The target was an RCK N-terminal domain-containing protein from an unclassified Halothiobacillus.

Target sequence: MRDVAKQRAFAVLYLSNEINDAVTLRSQLRNHGFAANVLHATSFEEALTQAGKNTLDVVLVDFGSHSGSVLDTMLEDNHRPVFDRLPKLVIADVDDDDQVLPLYELGATAVVMIRD

Starting minibinder: MISYEPVIAFLEAARQLREALQAGEPPPEIERERRRLEEKLAEFGMEEYVEEILREFAERRAQ

Folding the sequences together gives this model.
Amino acid sequence: MRDVAKQRAFAVLYLSNEINDAVTLRSQLRNHGFAANVLHATSFEEALTQAGKNTLDVVLVDFGSHSGSVLDTMLEDNHRPVFDRLPKLVIADVDDDDQVLPLYELGATAVVMIRD
Amino acid sequence: MISYEPVIAFLEAARQLREALQAGEPPPEIERERRRLEEKLAEFGMEEYVEEILREFAERRAQ
């Protein structure tokens, strides 16, 4: 039994347009023994709703070619207070400087690939 | 094959840094934790991001 009096669940907002992505992530987290509350959003509006209801620790973004647009939207003045101080991990399809560097310029903390 | 291992490593590092800051660890302990996490994330080429994670969480705590 953990001492949870001071400990809140580690919360991950997973922004992805594929419904089953969160199921897969949760399964792999469970297999690693990593307890986290994965909040799945399939649109930016849904992500805002989740961010308003929860204290978040990390944002995970996987919108394919639209991931940069998602990050850019997070930088709008009315959204910056929600997202600016959250580490943002972007899942990219390719490790190509022309596609990856703009993501860092838009505030990505790290860019990773999960597929060969 | 889809593997979230790099994501999980990132999340583990972020959680450990959050907990160290929330516990009020002294600077030498934070520095030791930072170096340890950089070594773990080197397997995924992410060692340079530990400092950024730490900065973001420290700024959030100051609020």

None of these binders was made or assayed, so every structure and binding outcome here is a computed prediction.

With L11→F in place, the binder appeared in the predictions to outbind the starting design by far. The leucine, on the binder's first helix, had rested against target F10, V12, F34 and V58. Phenylalanine kept all four and reached L25 and L29 too, probably filling this hydrophobic pocket more completely. This design became the template, the base for further mutations.

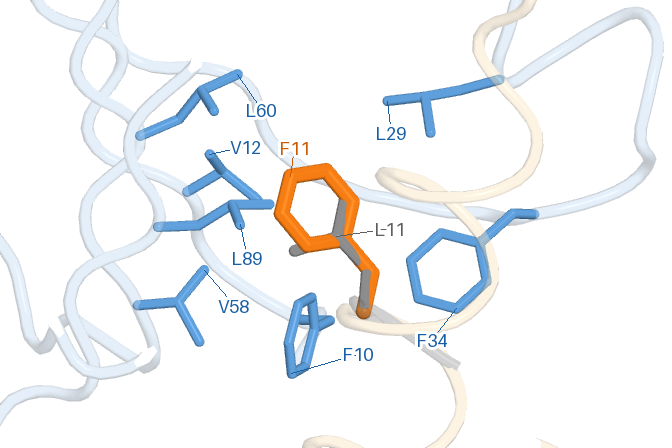
L11→F, with the old side chain in gray, the new one in orange and target residues, including F10, V12, L29, F34 and V58, in blue. Here and below, any dashes link polar atoms that lie close in one sampled model; some don't hold up in repeat predictions, and the text doesn't count them.

The M1→F/F11→W design was expected to bind far less tightly than the template. At the binder's N-terminus, phenylalanine only grazed the target, as methionine had. Tryptophan added target L60 and L89, but binder P6 lost target V112 and binder F10 lost target P87. An oversized ring may have shifted the helix, though the two mutations were not separated.

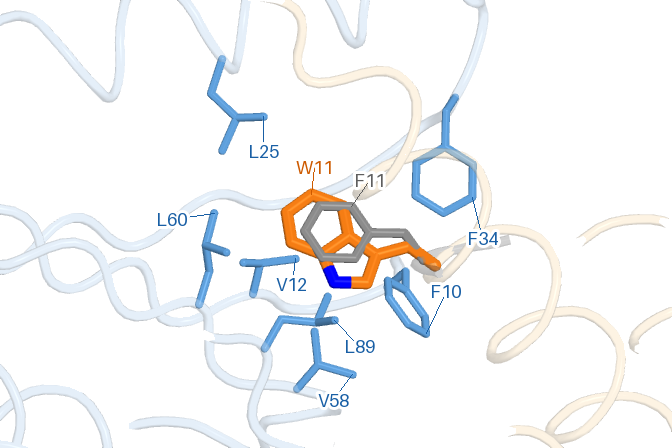
F11→W among target F10, V12, L25, F34, V58, L60 and L89.

There was reason to expect that F11→Q made binding much weaker. The binder could no longer be placed reliably, so there were no contacts to compare. A polar amide was presumably a poor substitute for a ring in such a greasy pocket.

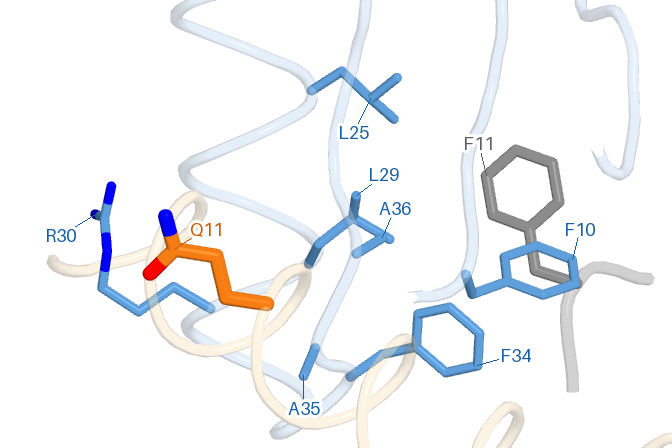
F11→Q, laid onto the earlier design's pose, near target F10, L25, L29 and F34.

M1→S/Y4→W brought a predicted gain in affinity. Where methionine had hardly made contact, serine hydrogen-bonded to target D116 through both backbone and side chain. Tryptophan, at the start of the first helix, kept tyrosine's contacts with target T24, L25, Q28 and I114 and added I91. Either mutation could have helped, and both entered the template.

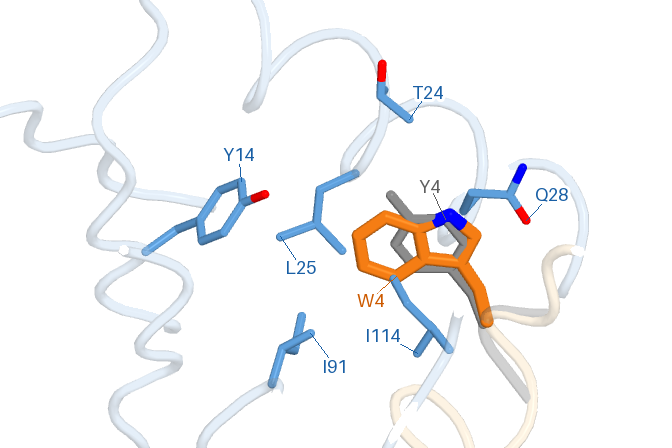
Y4→W beside target T24, L25, Q28, I91 and I114.

Carrying F10→R, the binder was predicted to fall far short of the template. The first-helix phenylalanine had covered target P87, L89, T109 and A110. Arginine kept only L89 and picked up V112, while binder Y49 lost its hydrogen bond to target Y104. A flexible, charged chain probably suited this largely nonpolar patch poorly.

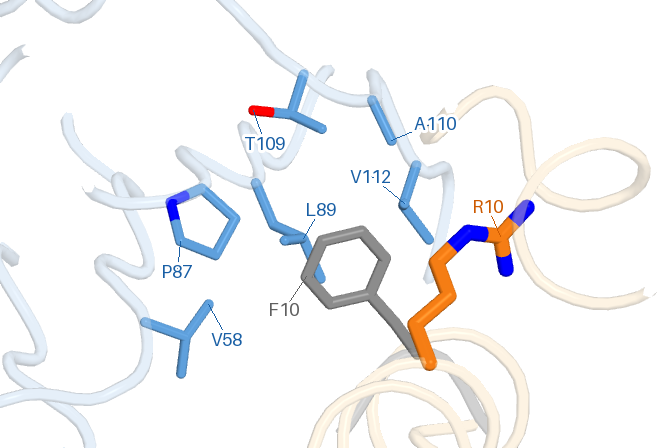
F10→R near target P87, L89, T109, A110 and V112.

The S1→D design was expected to hold the target less tightly than the template. Aspartate preserved the backbone-to-backbone hydrogen bond with target D116 but lost serine's other bonds to it. It also set two negative charges side by side, a likely source of repulsion.

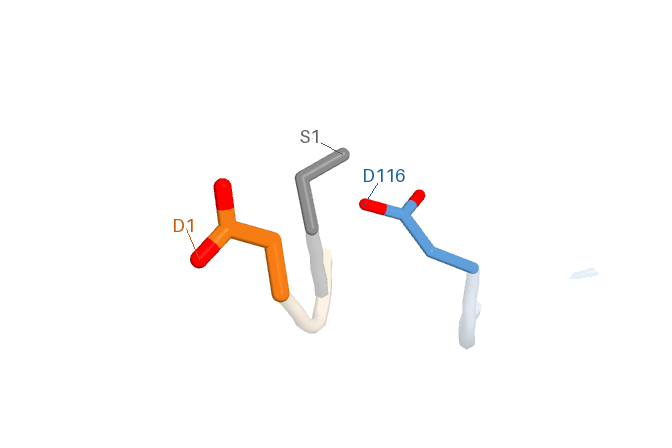
S1→D next to target D116.

For S1→L/F10→V, the predictions pointed to much weaker binding. Leucine gave up the hydrogen bonds to target D116, and the small valine retained only target L89 from the ring's former patch. Each mutation removed interactions, so the loss could not be assigned to just one.

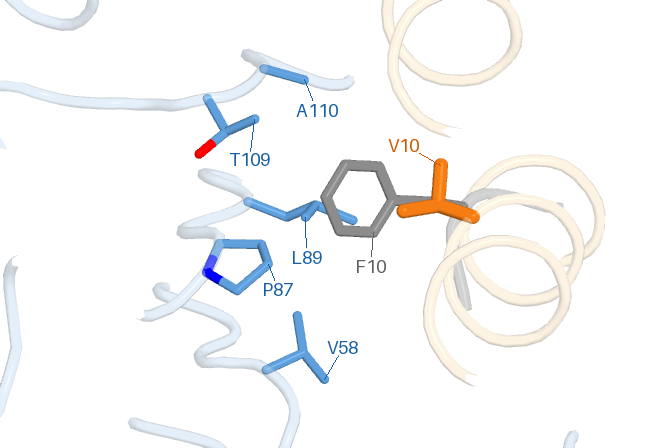
F10→V near target P87, L89, T109 and A110.

I8→L produced a large predicted loss of affinity. Both side chains lay against target L29 and H32 from the first helix, so the local contacts did not explain it. On the binder's third helix, Y49 lost a hydrogen bond to the backbone of target V111, and E56 left target T109. Perhaps the different branching altered how the binder sat.

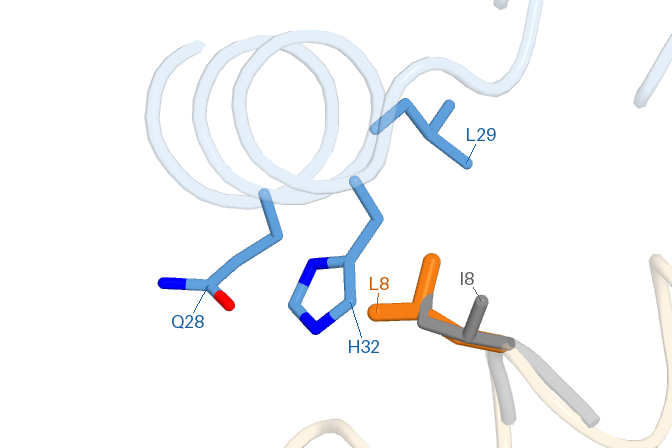
I8→L beside target Q28, L29 and H32.

With R18→Y, the modelled binder underperformed the template. Farther along the first helix, arginine had formed a salt bridge with target D57, hydrogen-bonded to the backbone of target R8 and leaned on target F10. Tyrosine merely brushed R8 and D57, suggesting that this spot called for a long, positively charged hydrogen-bond donor.

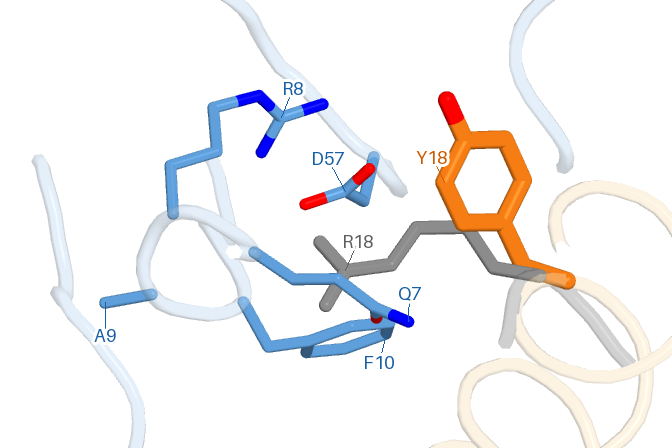
R18→Y near target R8, F10 and D57.

The Q22→E design was predicted to bind more tightly than the template. Glutamine, late in the first helix, had made no lasting contact. The similarly sized glutamate formed a salt bridge with target R8, and binder R18 now also packed against that arginine. The negative charge may have eased the approach of the two positive side chains. The template took on this mutation.

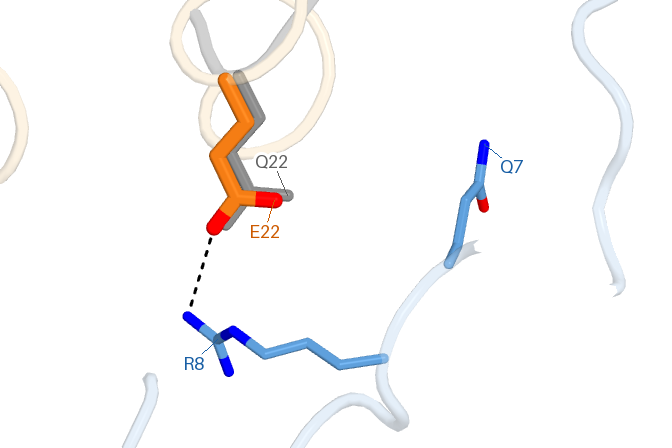
Q22→E beside target Q7 and R8.

F10→Y was expected to make binding neither stronger nor weaker. Tyrosine stayed on target L89 and A110, lost P87 and hydrogen-bonded to T109, while binder E56 lost its own bond to T109. This looked like an even trade, with the aromatic ring preserved. The template kept phenylalanine.

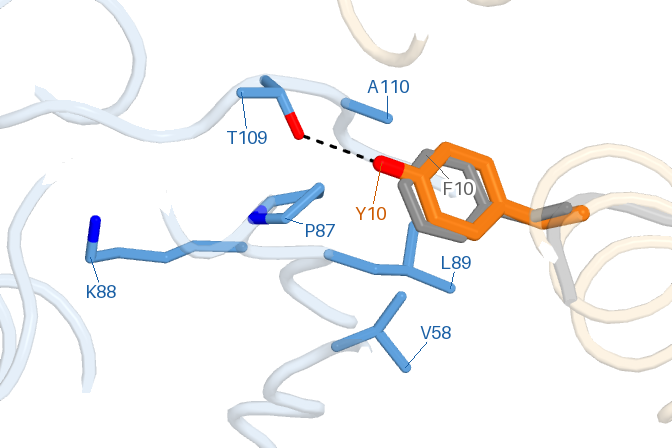
F10→Y near target P87, L89, T109 and A110.

E19→N left predicted affinity about level. On the first helix, glutamate had scarcely reached target Q7. Asparagine settled against it, and binder R18 gained contacts with target A9 and F10. These additions apparently counted for little, and the mutation was not kept.

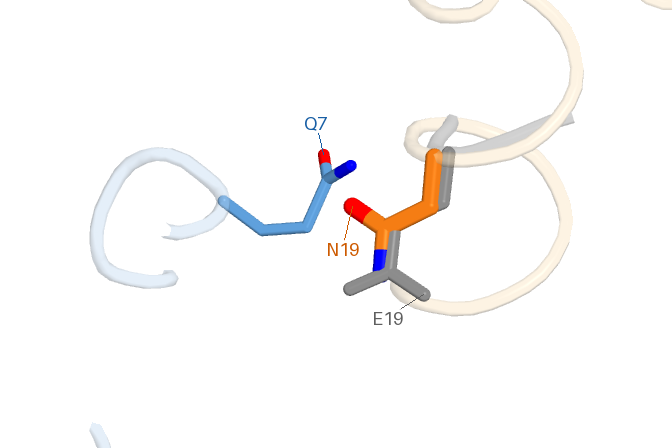
E19→N next to target Q7.

With R15→S/L21→F in the first helix, the modelled binder fell behind the template. Serine still touched target F10 and F34, as arginine had, and neither residue at position 21 engaged the target steadily. Binder E52 and E56 lost their packing against target T109. The contacts did not reveal which mutation was responsible.

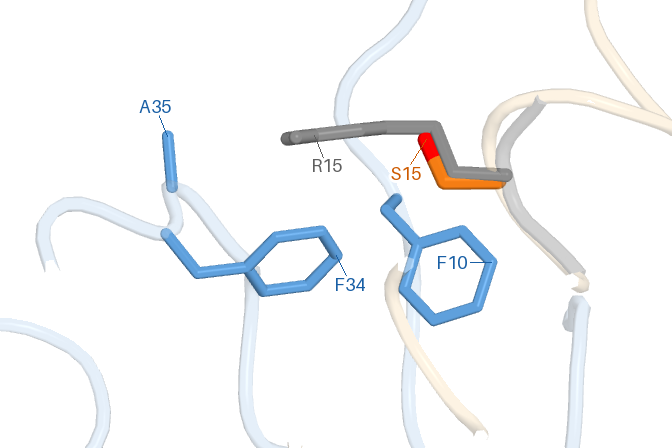
R15→S near target F10, F34 and A35.

The V7→I/E56→F design was expected to bind less tightly than the template. In the first helix, isoleucine kept target L89 but exchanged L60 for I91, V112 and I114. In the third, phenylalanine added target L86 but gave up glutamate's hydrogen bond to T109. Binder F10 and F57 both came away from target P87, so the extra bulk may have displaced neighbouring contacts.

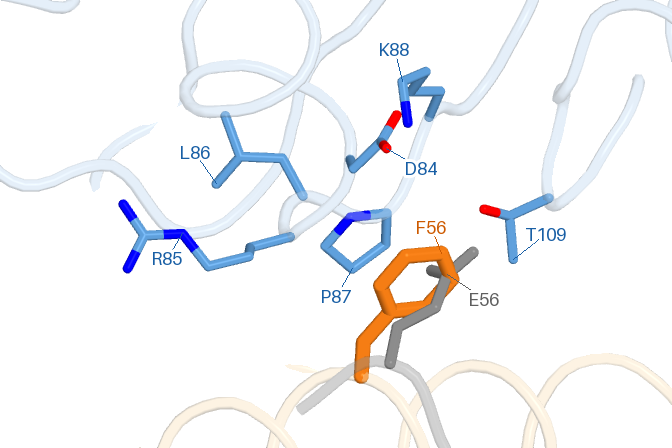
E56→F beside target R85, L86, P87 and T109.

There was reason to expect that F10→Y/E56→F left binding about as strong as before. Tyrosine again hydrogen-bonded to target T109, while phenylalanine lost that bond and added target L86. Binder E59 also lost its salt bridge with target R85. Since E56→F was tolerated here, V7→I became the likelier cause of the preceding loss, although tyrosine could have compensated. The template stayed unchanged.

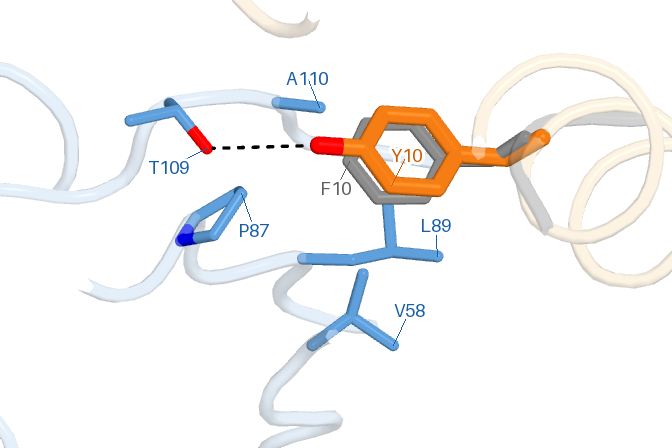
F10→Y, from the double mutant, near target P87, L89, T109 and A110.

L37→G gave a steep predicted drop in affinity. Neither residue at this second-helix position made steady contact with the target, yet binder Y49 lost target Y104 and binder R18 stopped packing against target R8. Glycine favors helices poorly and offers no side chain for packing, so it may have loosened the binder's own fold.

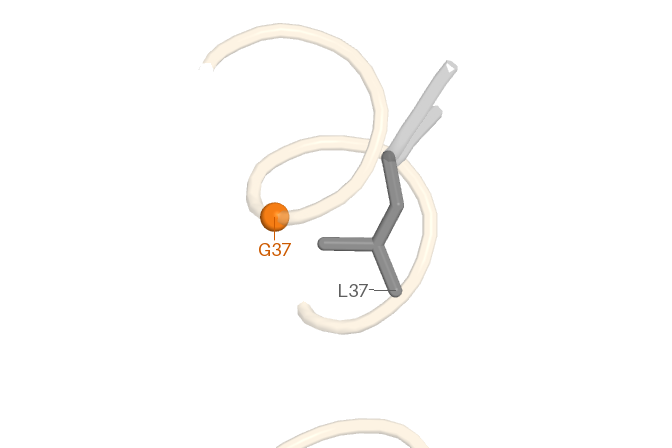
L37→G, with no target residue close enough to be drawn.

With E22→L in place, the binder was predicted to trail the template badly. Leucine could not replace the salt bridge to target R8 and found no other partner. Binder R18 also lost its packing against R8, and binder E56 and E59 theirs against target R85. As with glutamine, an uncharged residue fared worse than glutamate, supporting a role for the negative charge.

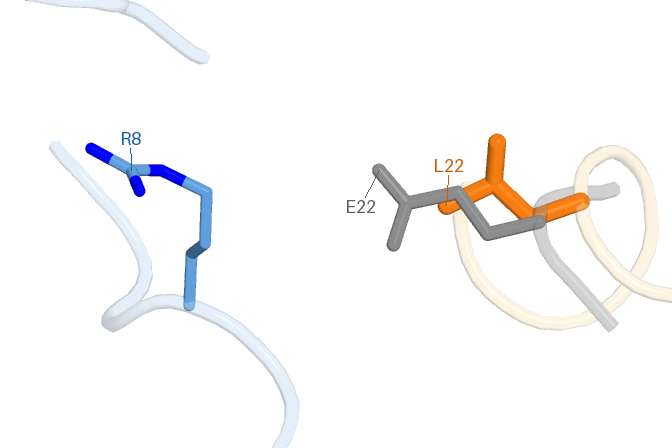
E22→L near target R8.

The E19→K design was expected to bind about as well as the template. Lysine, like glutamate, only skimmed target Q7. With negative, neutral and positive residues all faring alike, this position seemed to contribute little, and glutamate stayed.

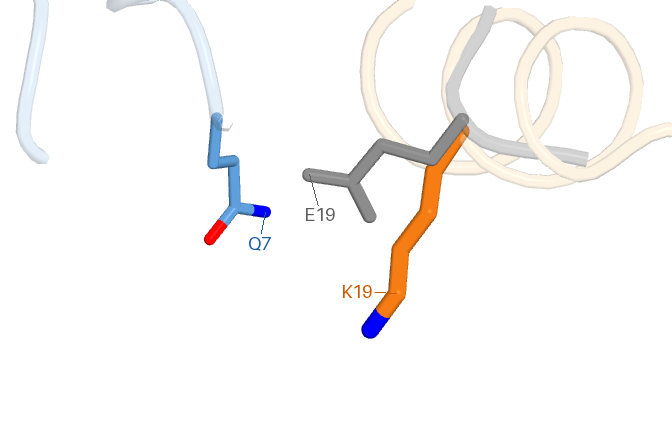
E19→K next to target Q7.

The best design overall therefore carried M1→S/Y4→W/L11→F/Q22→E. It had a confidently modelled interface and was predicted to bind far better than the starting binder.

Its sequence was: SISWEPVIAFFEAARQLREALEAGEPPPEIERERRRLEEKLAEFGMEEYVEEILREFAERRAQ

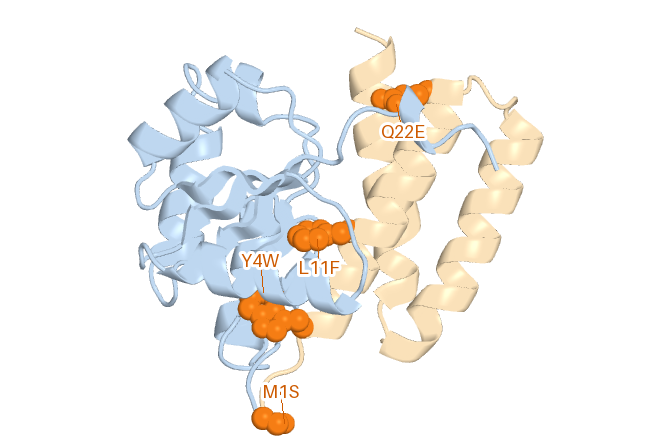
The whole final complex, with the target in pale blue, the binder in pale orange and the side chains that differ from the start as orange spheres.

What the predictions favored for this target was well-fitted hydrophobic packing along the binder's first helix, with polar anchors at both ends. Binder position 11 did best with phenylalanine, in the pocket around target F10, V12, L29, F34 and V58. Position 10 favored an aromatic ring, phenylalanine or tyrosine, over target L89 and A110, and position 8 preferred isoleucine to leucine. Serine at 1, bonding to target D116, and tryptophan at 4, reaching target I91, were favored as a pair. At the other end, arginine at 18 and glutamate at 22 complemented target D57 and R8. The third helix added contacts around target R85, P87, Y104 and T109, while binder position 19 tolerated either charge.

The predictions argued against glutamine at binder position 11, arginine at 10, a negative charge facing target D116, the loss of either salt bridge from 18 or 22, and glycine at 37 in the supporting helix. Extra bulk at 7 or 11 was also suspect, though it was only tried alongside other mutations.